# Reading the interface of a minibinder, replacement by replacement

The target is the Activator of Hsp90 ATPase homologue 1/2-like C-terminal domain-containing protein from Actinomycetes.

Target sequence: MTDPIEEGTAEHRGDAYVRHYLLRLPRPVEDVWPVLASAEGLAEWLAPAEPFEPRLGGAVGLRLPDGPAEGRITAWDVERVAEYTVRGRGRIRFHLEPGRPTGTTVRFTHESAEDRDPGWRDRFERLLGSVAQVPDDGP

Starting binder sequence: MKLLKTKKFKIDGKEFEIELYDDGMVYYTNLDYDPKEEGNELHITSLELFEDGDKYYVDVYRRKDPDKSDRYRIDLNN

A model of the two together, with the target as the first chain:
């Protein structure tokens, strides 16, 4: 089985560190989107999210192990892009595309002031588990 | 952390608000958000503030073409 989590480049742009991942998920975009773009979905792999207001400029508060972090949704393109800018933790962005021949490819970007990966692979392992549990209602 | 500048403005008849904070954070809000428009190809999906000298501009991105923006000058000095 090919590893569905591919770590991409890591780079330094000015005062920011940028990390890239590519995720290959076995479900279509409409099944993956809620896992990335809802309070219920985020709570399963990233962190409990409250408030979560699904729109450009909506609030997104994350309850992380080291304390609450407030943020806003800075990009919102249903089933294509979600971006969360979280104070003290940087900006995370998901770009979804239909996979080939099936499924979803997610390009993930984390931009932050810190030169340390906060453990994204472990979180993506939980994300994969969440996507696998989405009911398959096929045609 | 303190709010340095804020402005409300209209694009496509919808009101948006931008907030610039002293730690460099910038927030953009669609104050007239309507979820029924999320699939509309002209739906505004993100904004980006930039400063050029003493002037401020906002690049507006739409669902139709994620690689192109429309640029608007805004008055952020209140």

All structures and binding outcomes here are computational estimates, and none has been measured.

## The binder's later strands

Problem: The starting binder is the first template, the design on which replacements are made. Its Leu49 has no lasting contact with the target. What does L49I do?

Solution: It is predicted to impair binding, and the complex cannot be modelled reliably. The contacts do not explain why.

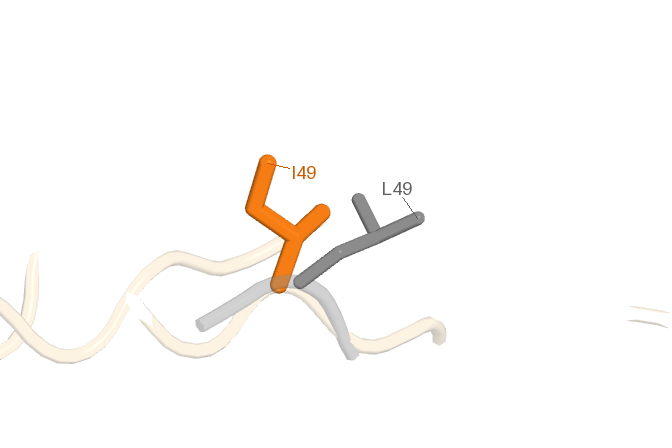
L49I, with the old side chain gray and the new one orange; target residues, blue in other close-ups, are too distant to appear. Only one of the repeated predictions is pictured each time, with dashes for its possible hydrogen bonds; the discussion ignores those that don't recur across predictions.

Problem: Binder Arg63 forms a salt bridge with target Asp77, hydrogen-bonds to the Val78 backbone and lies against the similarly charged Arg80. Can R63H stand in?

Solution: The design underperforms in silico, with no dependable placement on the target. Histidine, shorter and mostly neutral, probably cannot sustain the salt bridge.

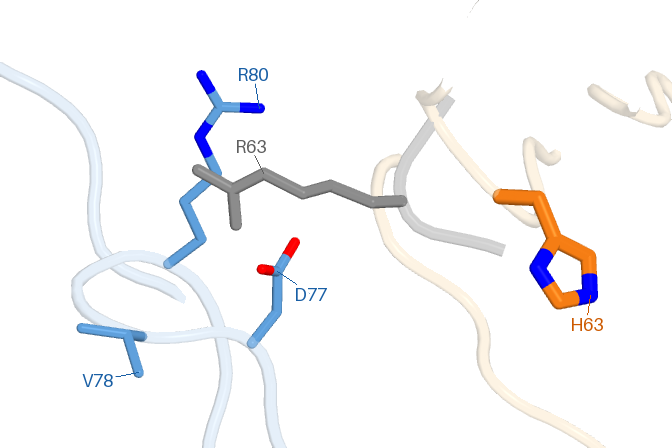
R63H beside target Asp77, Val78 and Arg80.

## The target's charged side chains

Problem: Glu19, on the binder's second strand, pairs with target Arg72 in a salt bridge. How does E19N fare?

Solution: It is predicted to be severely damaging, and no convincing complex emerges. Asparagine likely lacks both the charge and the reach to hold the arginine.

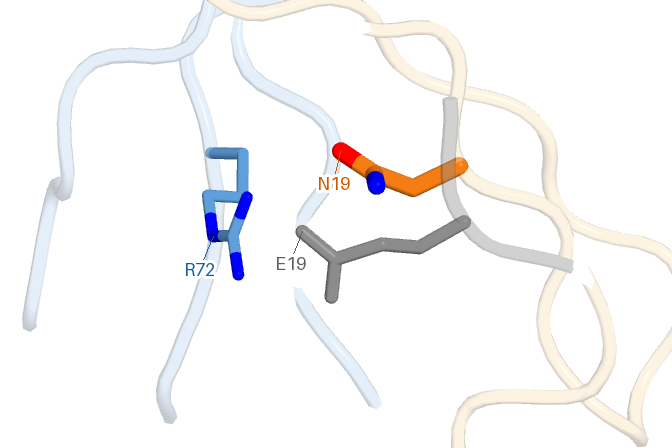
E19N overlaid on the template's pose, near target Arg72.

Problem: Binder Met1 rests on target Arg87, while binder Glu19 and Glu41 pair with target Arg72 and Arg80. What follows from M1Q, E19K and E41Q together?

Solution: The combination is computed to be unfavorable, and its docking is uncertain. Losing acidic partners for the arginines is a plausible cause, though it leaves unexplained why this design suffers less than E19N.

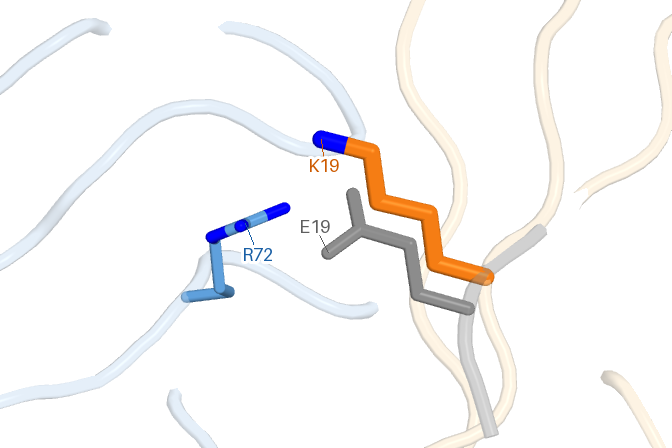
E19K overlaid on the template's pose, near target Arg72.

Problem: Binder Thr29 grazes target Leu56, Gly57 and Arg72, binder Glu38 leans on target Val78, and binder Arg63 pairs with target Asp77. What about T29S, E38D and R63A?

Solution: Together they are predicted to impair binding, leaving no trustworthy bound structure. Removing the arginine may contribute, as R63H suggests, but its share cannot be separated.

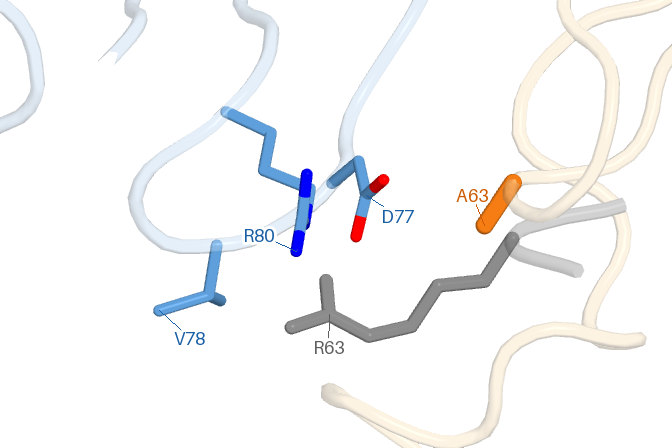
R63A beside target Asp77, Val78 and Arg80.

## The binder's central strands

Problem: Leu47, on the binder's fourth strand, only brushes target Leu56. What happens with L47K?

Solution: The design underperforms badly in silico and cannot be placed with confidence. A charge may be costly in these nonpolar surroundings, whether at the interface or within the binder's fold.

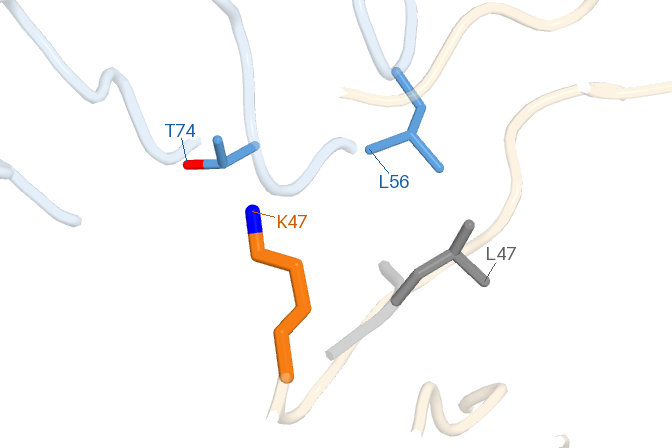
L47K overlaid on the template's pose, with target Leu56 and Thr74.

Problem: Thr29, on the binder's third strand, lightly touches target Leu56, Gly57 and Arg72. What does T29F bring?

Solution: It is computed to be strongly unfavorable, with no reliable binding arrangement. The ring is probably too bulky for a spot where the two backbones approach closely.

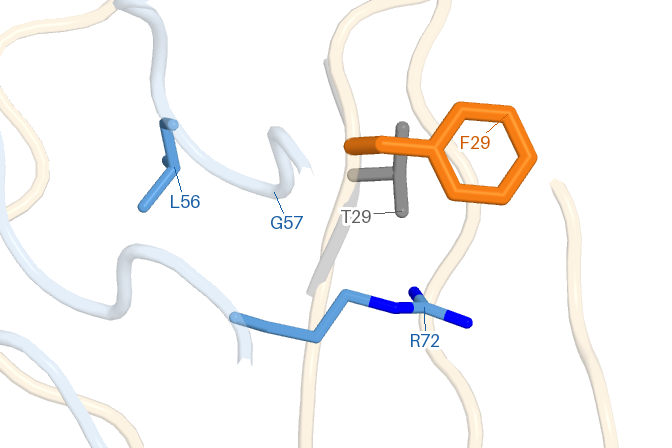
T29F overlaid on the template's pose, with target Leu56, Gly57 and Arg72.

Problem: Binder Tyr28 bonds backbone to backbone with target Gly57, binder Ser46 sits against target Ala75, and binder Arg63 engages target Asp77. How do Y28E, S46T and R63S fare?

Solution: They are predicted to impair binding greatly, and the bound structure is unresolved. The missing arginine is again a suspect, though either other replacement could add to the damage.

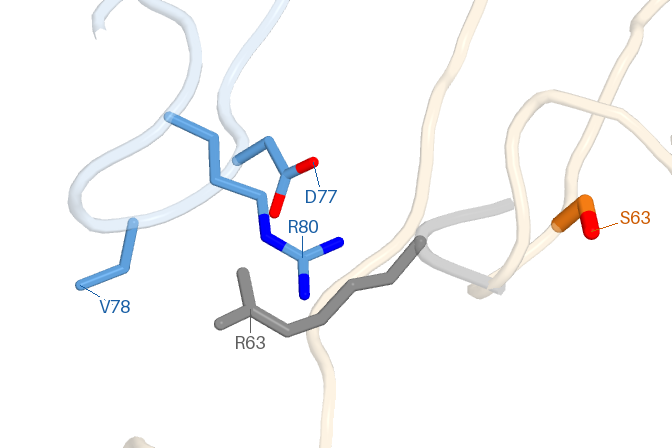
R63S overlaid on the template's pose, with target Asp77, Val78 and Arg80.

Problem: In the still unchanged template, Met25 lies against target Thr85 and Arg87, Tyr28 bonds to target Gly57, and loop residue Pro66 has no steady partner. What comes of M25V, Y28A and P66L?

Solution: This design is predicted to improve binding greatly and becomes the template. Ala28 keeps the backbone bond, Val25 only skims its former partners, and Leu66 grazes target Arg80. Binder Phe16, Tyr21 and Tyr27 gain contacts with target Leu56, Arg87 and Thr74, respectively, while binder Glu38 and Thr45 leave target Val78 and Trp76. Smaller side chains may let the sheet settle differently, but no single replacement can be credited.

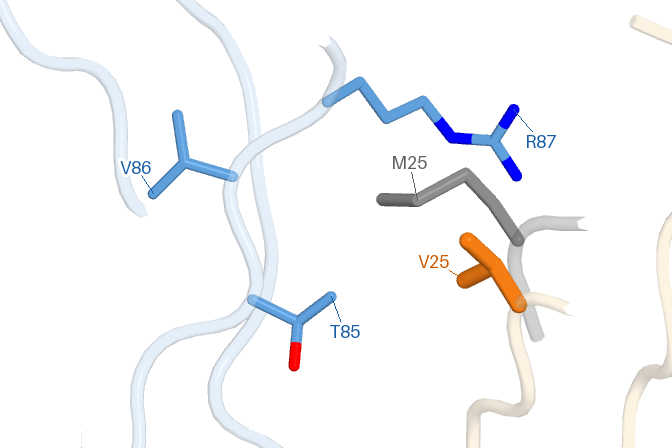
M25V beside target Thr85, Val86 and Arg87.

## Around the target's Leu56 loop

Problem: Binder Leu42 sits in a loop without a consistent target contact. Does L42D matter?

Solution: It is predicted to be advantageous and is carried forward. Asp42 just reaches target Leu56, and binder Glu41 gains a hydrogen bond to the target's Val78 backbone, despite approaching the like charge of Asp77. Aspartate may favor a better-fitting loop shape.

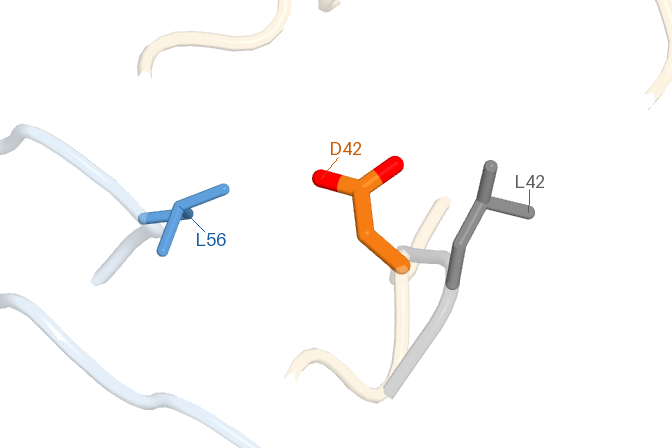
L42D beside target Leu56.

Problem: Phe16, on the binder's second strand, rests on target Leu56. What is the effect of F16P?

Solution: The replacement is predicted to be highly damaging, and no credible complex results. Proline removes both the aromatic ring and a backbone hydrogen-bond donor, probably disturbing the strand as well as the contact.

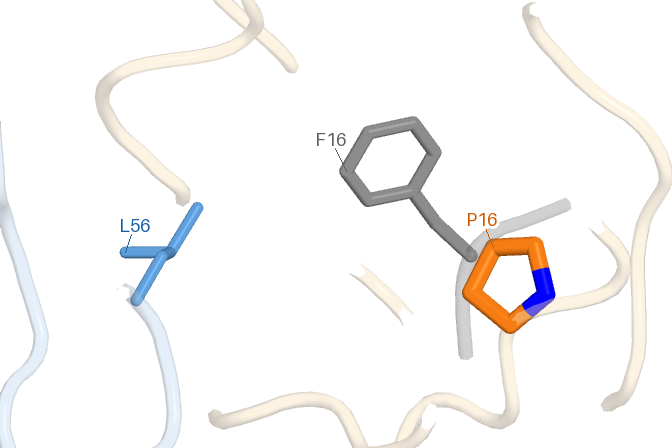
F16P beside target Leu56.

Problem: Ile44, on the binder's fourth strand, presses against target Leu56 and shares a backbone hydrogen bond with target Trp76. How does I44L compare?

Solution: It underperforms by a wide margin in silico. Leu44 keeps these contacts and binder Tyr27 gains a bond to target Arg87, but binder Glu41 loses its hold on target Asp77 and Val78. Isoleucine's branching near the backbone may help position the preceding loop.

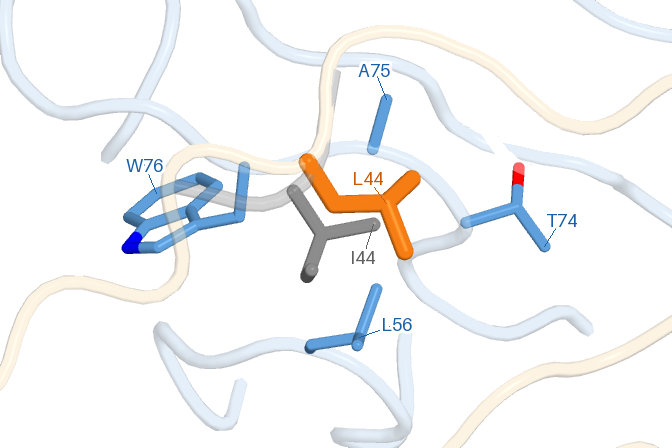
I44L among target Leu56, Thr74, Ala75 and Trp76.

Problem: With binder Ile44 still against target Leu56 and Trp76, what does I44Y do?

Solution: It is computed to be unfavorable, though less so than I44L. Tyr44 retains the contacts, and binder Asp42 gains others with target Leu56 and Trp76. Binder Glu41 again loses its bond to target Val78, consistent with a loop sensitive to the shape at position 44.

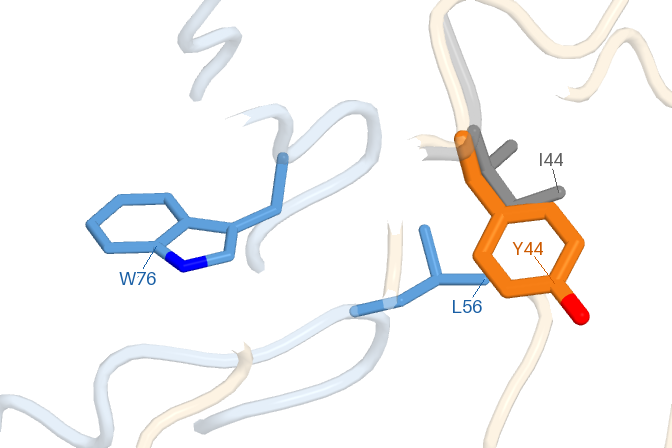
I44Y beside target Leu56 and Trp76.

Problem: Tyr33, in a binder loop, lies along target Arg55. What follows from Y33Q?

Solution: The design outperforms the template in silico and takes its place. Gln33 still meets target Arg55, to which the backbone of binder Pro35 now bonds. Binder Glu38 and Gly39 engage target Pro54, the latter backbone to backbone, while binder Val25 and Glu41 withdraw from target Thr85 and Asp77. The slimmer glutamine may let the two loops draw together.

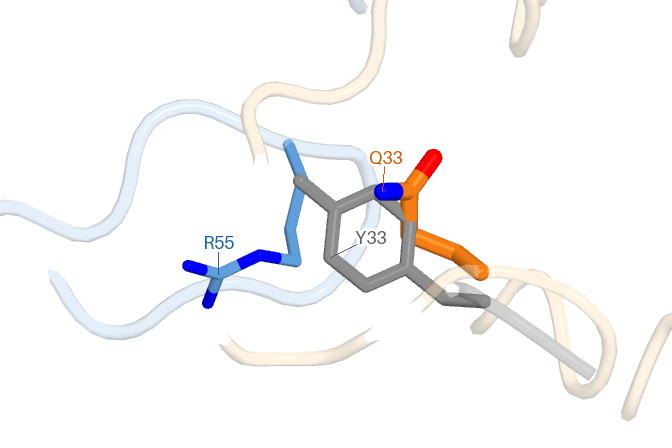
Y33Q beside target Arg55.

## Across the target's strands

Problem: Tyr27, on the binder's third strand, spreads over target Arg72, Thr74, Thr85 and Arg87. What does F in its place, the replacement Y27F, change?

Solution: It is predicted to be tolerated, with no clear gain, so the template keeps tyrosine. Phenylalanine loses only the Arg87 contact, suggesting that the ring matters more than the hydroxyl.

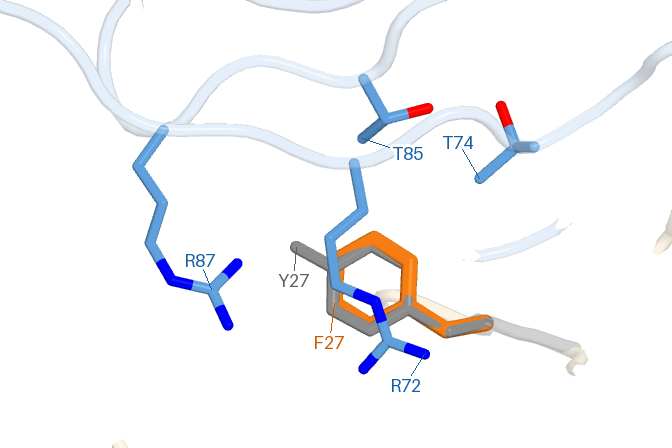
Y27F among target Arg72, Thr74, Thr85 and Arg87.

Problem: Binder Asp42 now hydrogen-bonds to the target's Leu56 backbone, and binder His43 to target Trp76 and Asp77. What if Y27F is joined by D42L and H43R?

Solution: The set is computed to be very unfavorable. Leu42 loses touch with the target, Arg43 stays against Asp77 without the hydrogen bonds, and binder Ala28 leaves target Leu56, although binder Gly39 and Asn40 gain bonds to target Trp76 and Val78. Since Y27F alone is neutral, the lost bonds at positions 42 and 43 are the likelier cause.

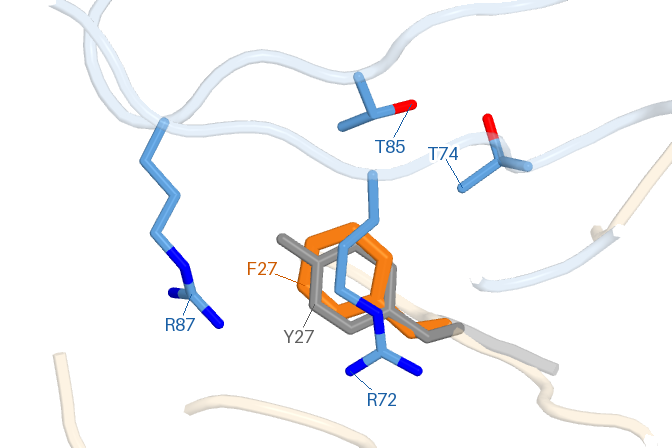
Y27F in the combined design, with target Arg72, Thr74, Thr85 and Arg87.

Problem: Binder Phe16 and Ala28 both touch target Leu56, and binder Tyr27 covers the patch around target Thr74. How do F16I, Y27G and A28M fare?

Solution: They are predicted to impair binding severely, with no dependable model of the complex. Losing the aromatic surfaces or crowding position 28 could each be responsible.

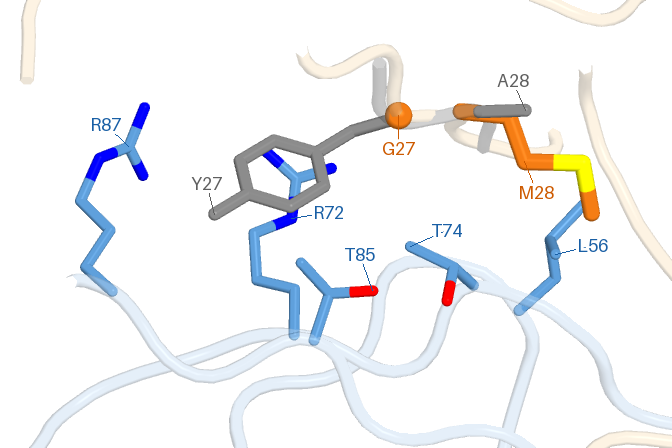
Y27G and A28M overlaid on the template's pose, with target Leu56, Arg72, Thr74, Thr85 and Arg87.

Problem: Ser46, on the binder's fourth strand, makes only glancing contact with target Ala75 and Arg93. What does S46V do?

Solution: It is predicted to be very damaging, and the binder's placement becomes uncertain. Such light contacts explain little, though a branched side chain may not fit here.

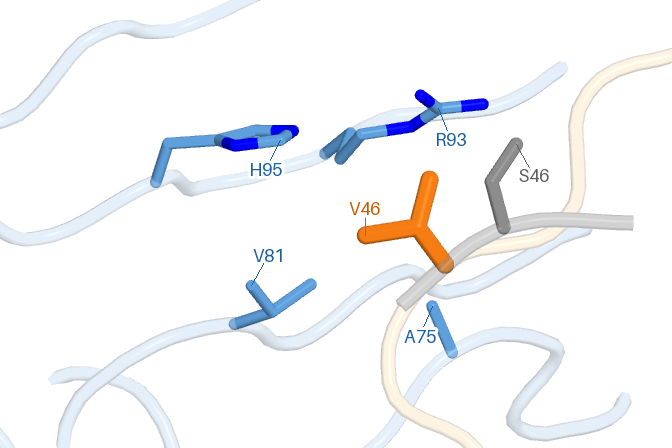
S46V among target Ala75, Val81, Arg93 and His95.

## The whole interface

The best design carries M25V, Y28A, Y33Q, L42D and P66L. Its interface is modelled with confidence, and it far outperforms the starting binder in silico.

Final sequence: MKLLKTKKFKIDGKEFEIELYDDGVVYATNLDQDPKEEGNEDHITSLELFEDGDKYYVDVYRRKDLDKSDRYRIDLNN

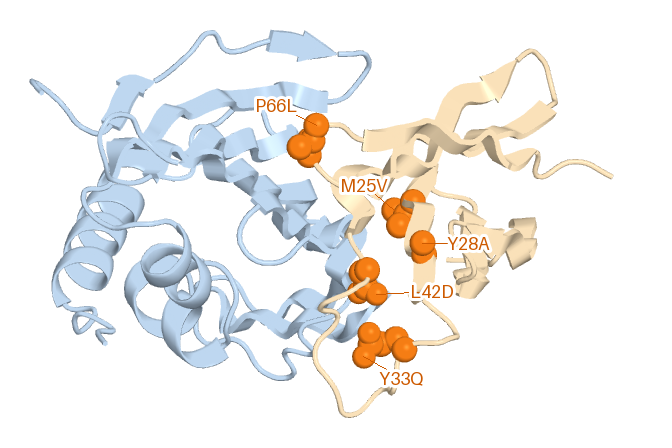
The final complex, with the target pale blue, the binder pale orange and the side chains that differ from the start as orange spheres.

The predictions favor a binder that surrounds target Leu56 with nonpolar side chains: Phe16, a small Ala28, and Ile44 in preference to leucine or tyrosine. They also favor an aromatic ring at binder position 27, lying across target Arg72, Thr74 and Thr85, and complementary charges, with binder Glu19 facing target Arg72 and binder Arg63 facing target Asp77.

Backbone hydrogen bonds tie binder Ala28 to target Gly57, and binder His43 and Ile44 to target Trp76. In the binder loop between them, polar Gln33 and Asp42 are preferred to the original, more hydrophobic residues.

The computed outcomes argue against removing those salt bridges, or giving the binder proline at 16, a bulky ring at 29, valine at 46 or lysine at 47. Even positions with little or no target contact, such as binder Leu49, can be sensitive to a modest change of shape.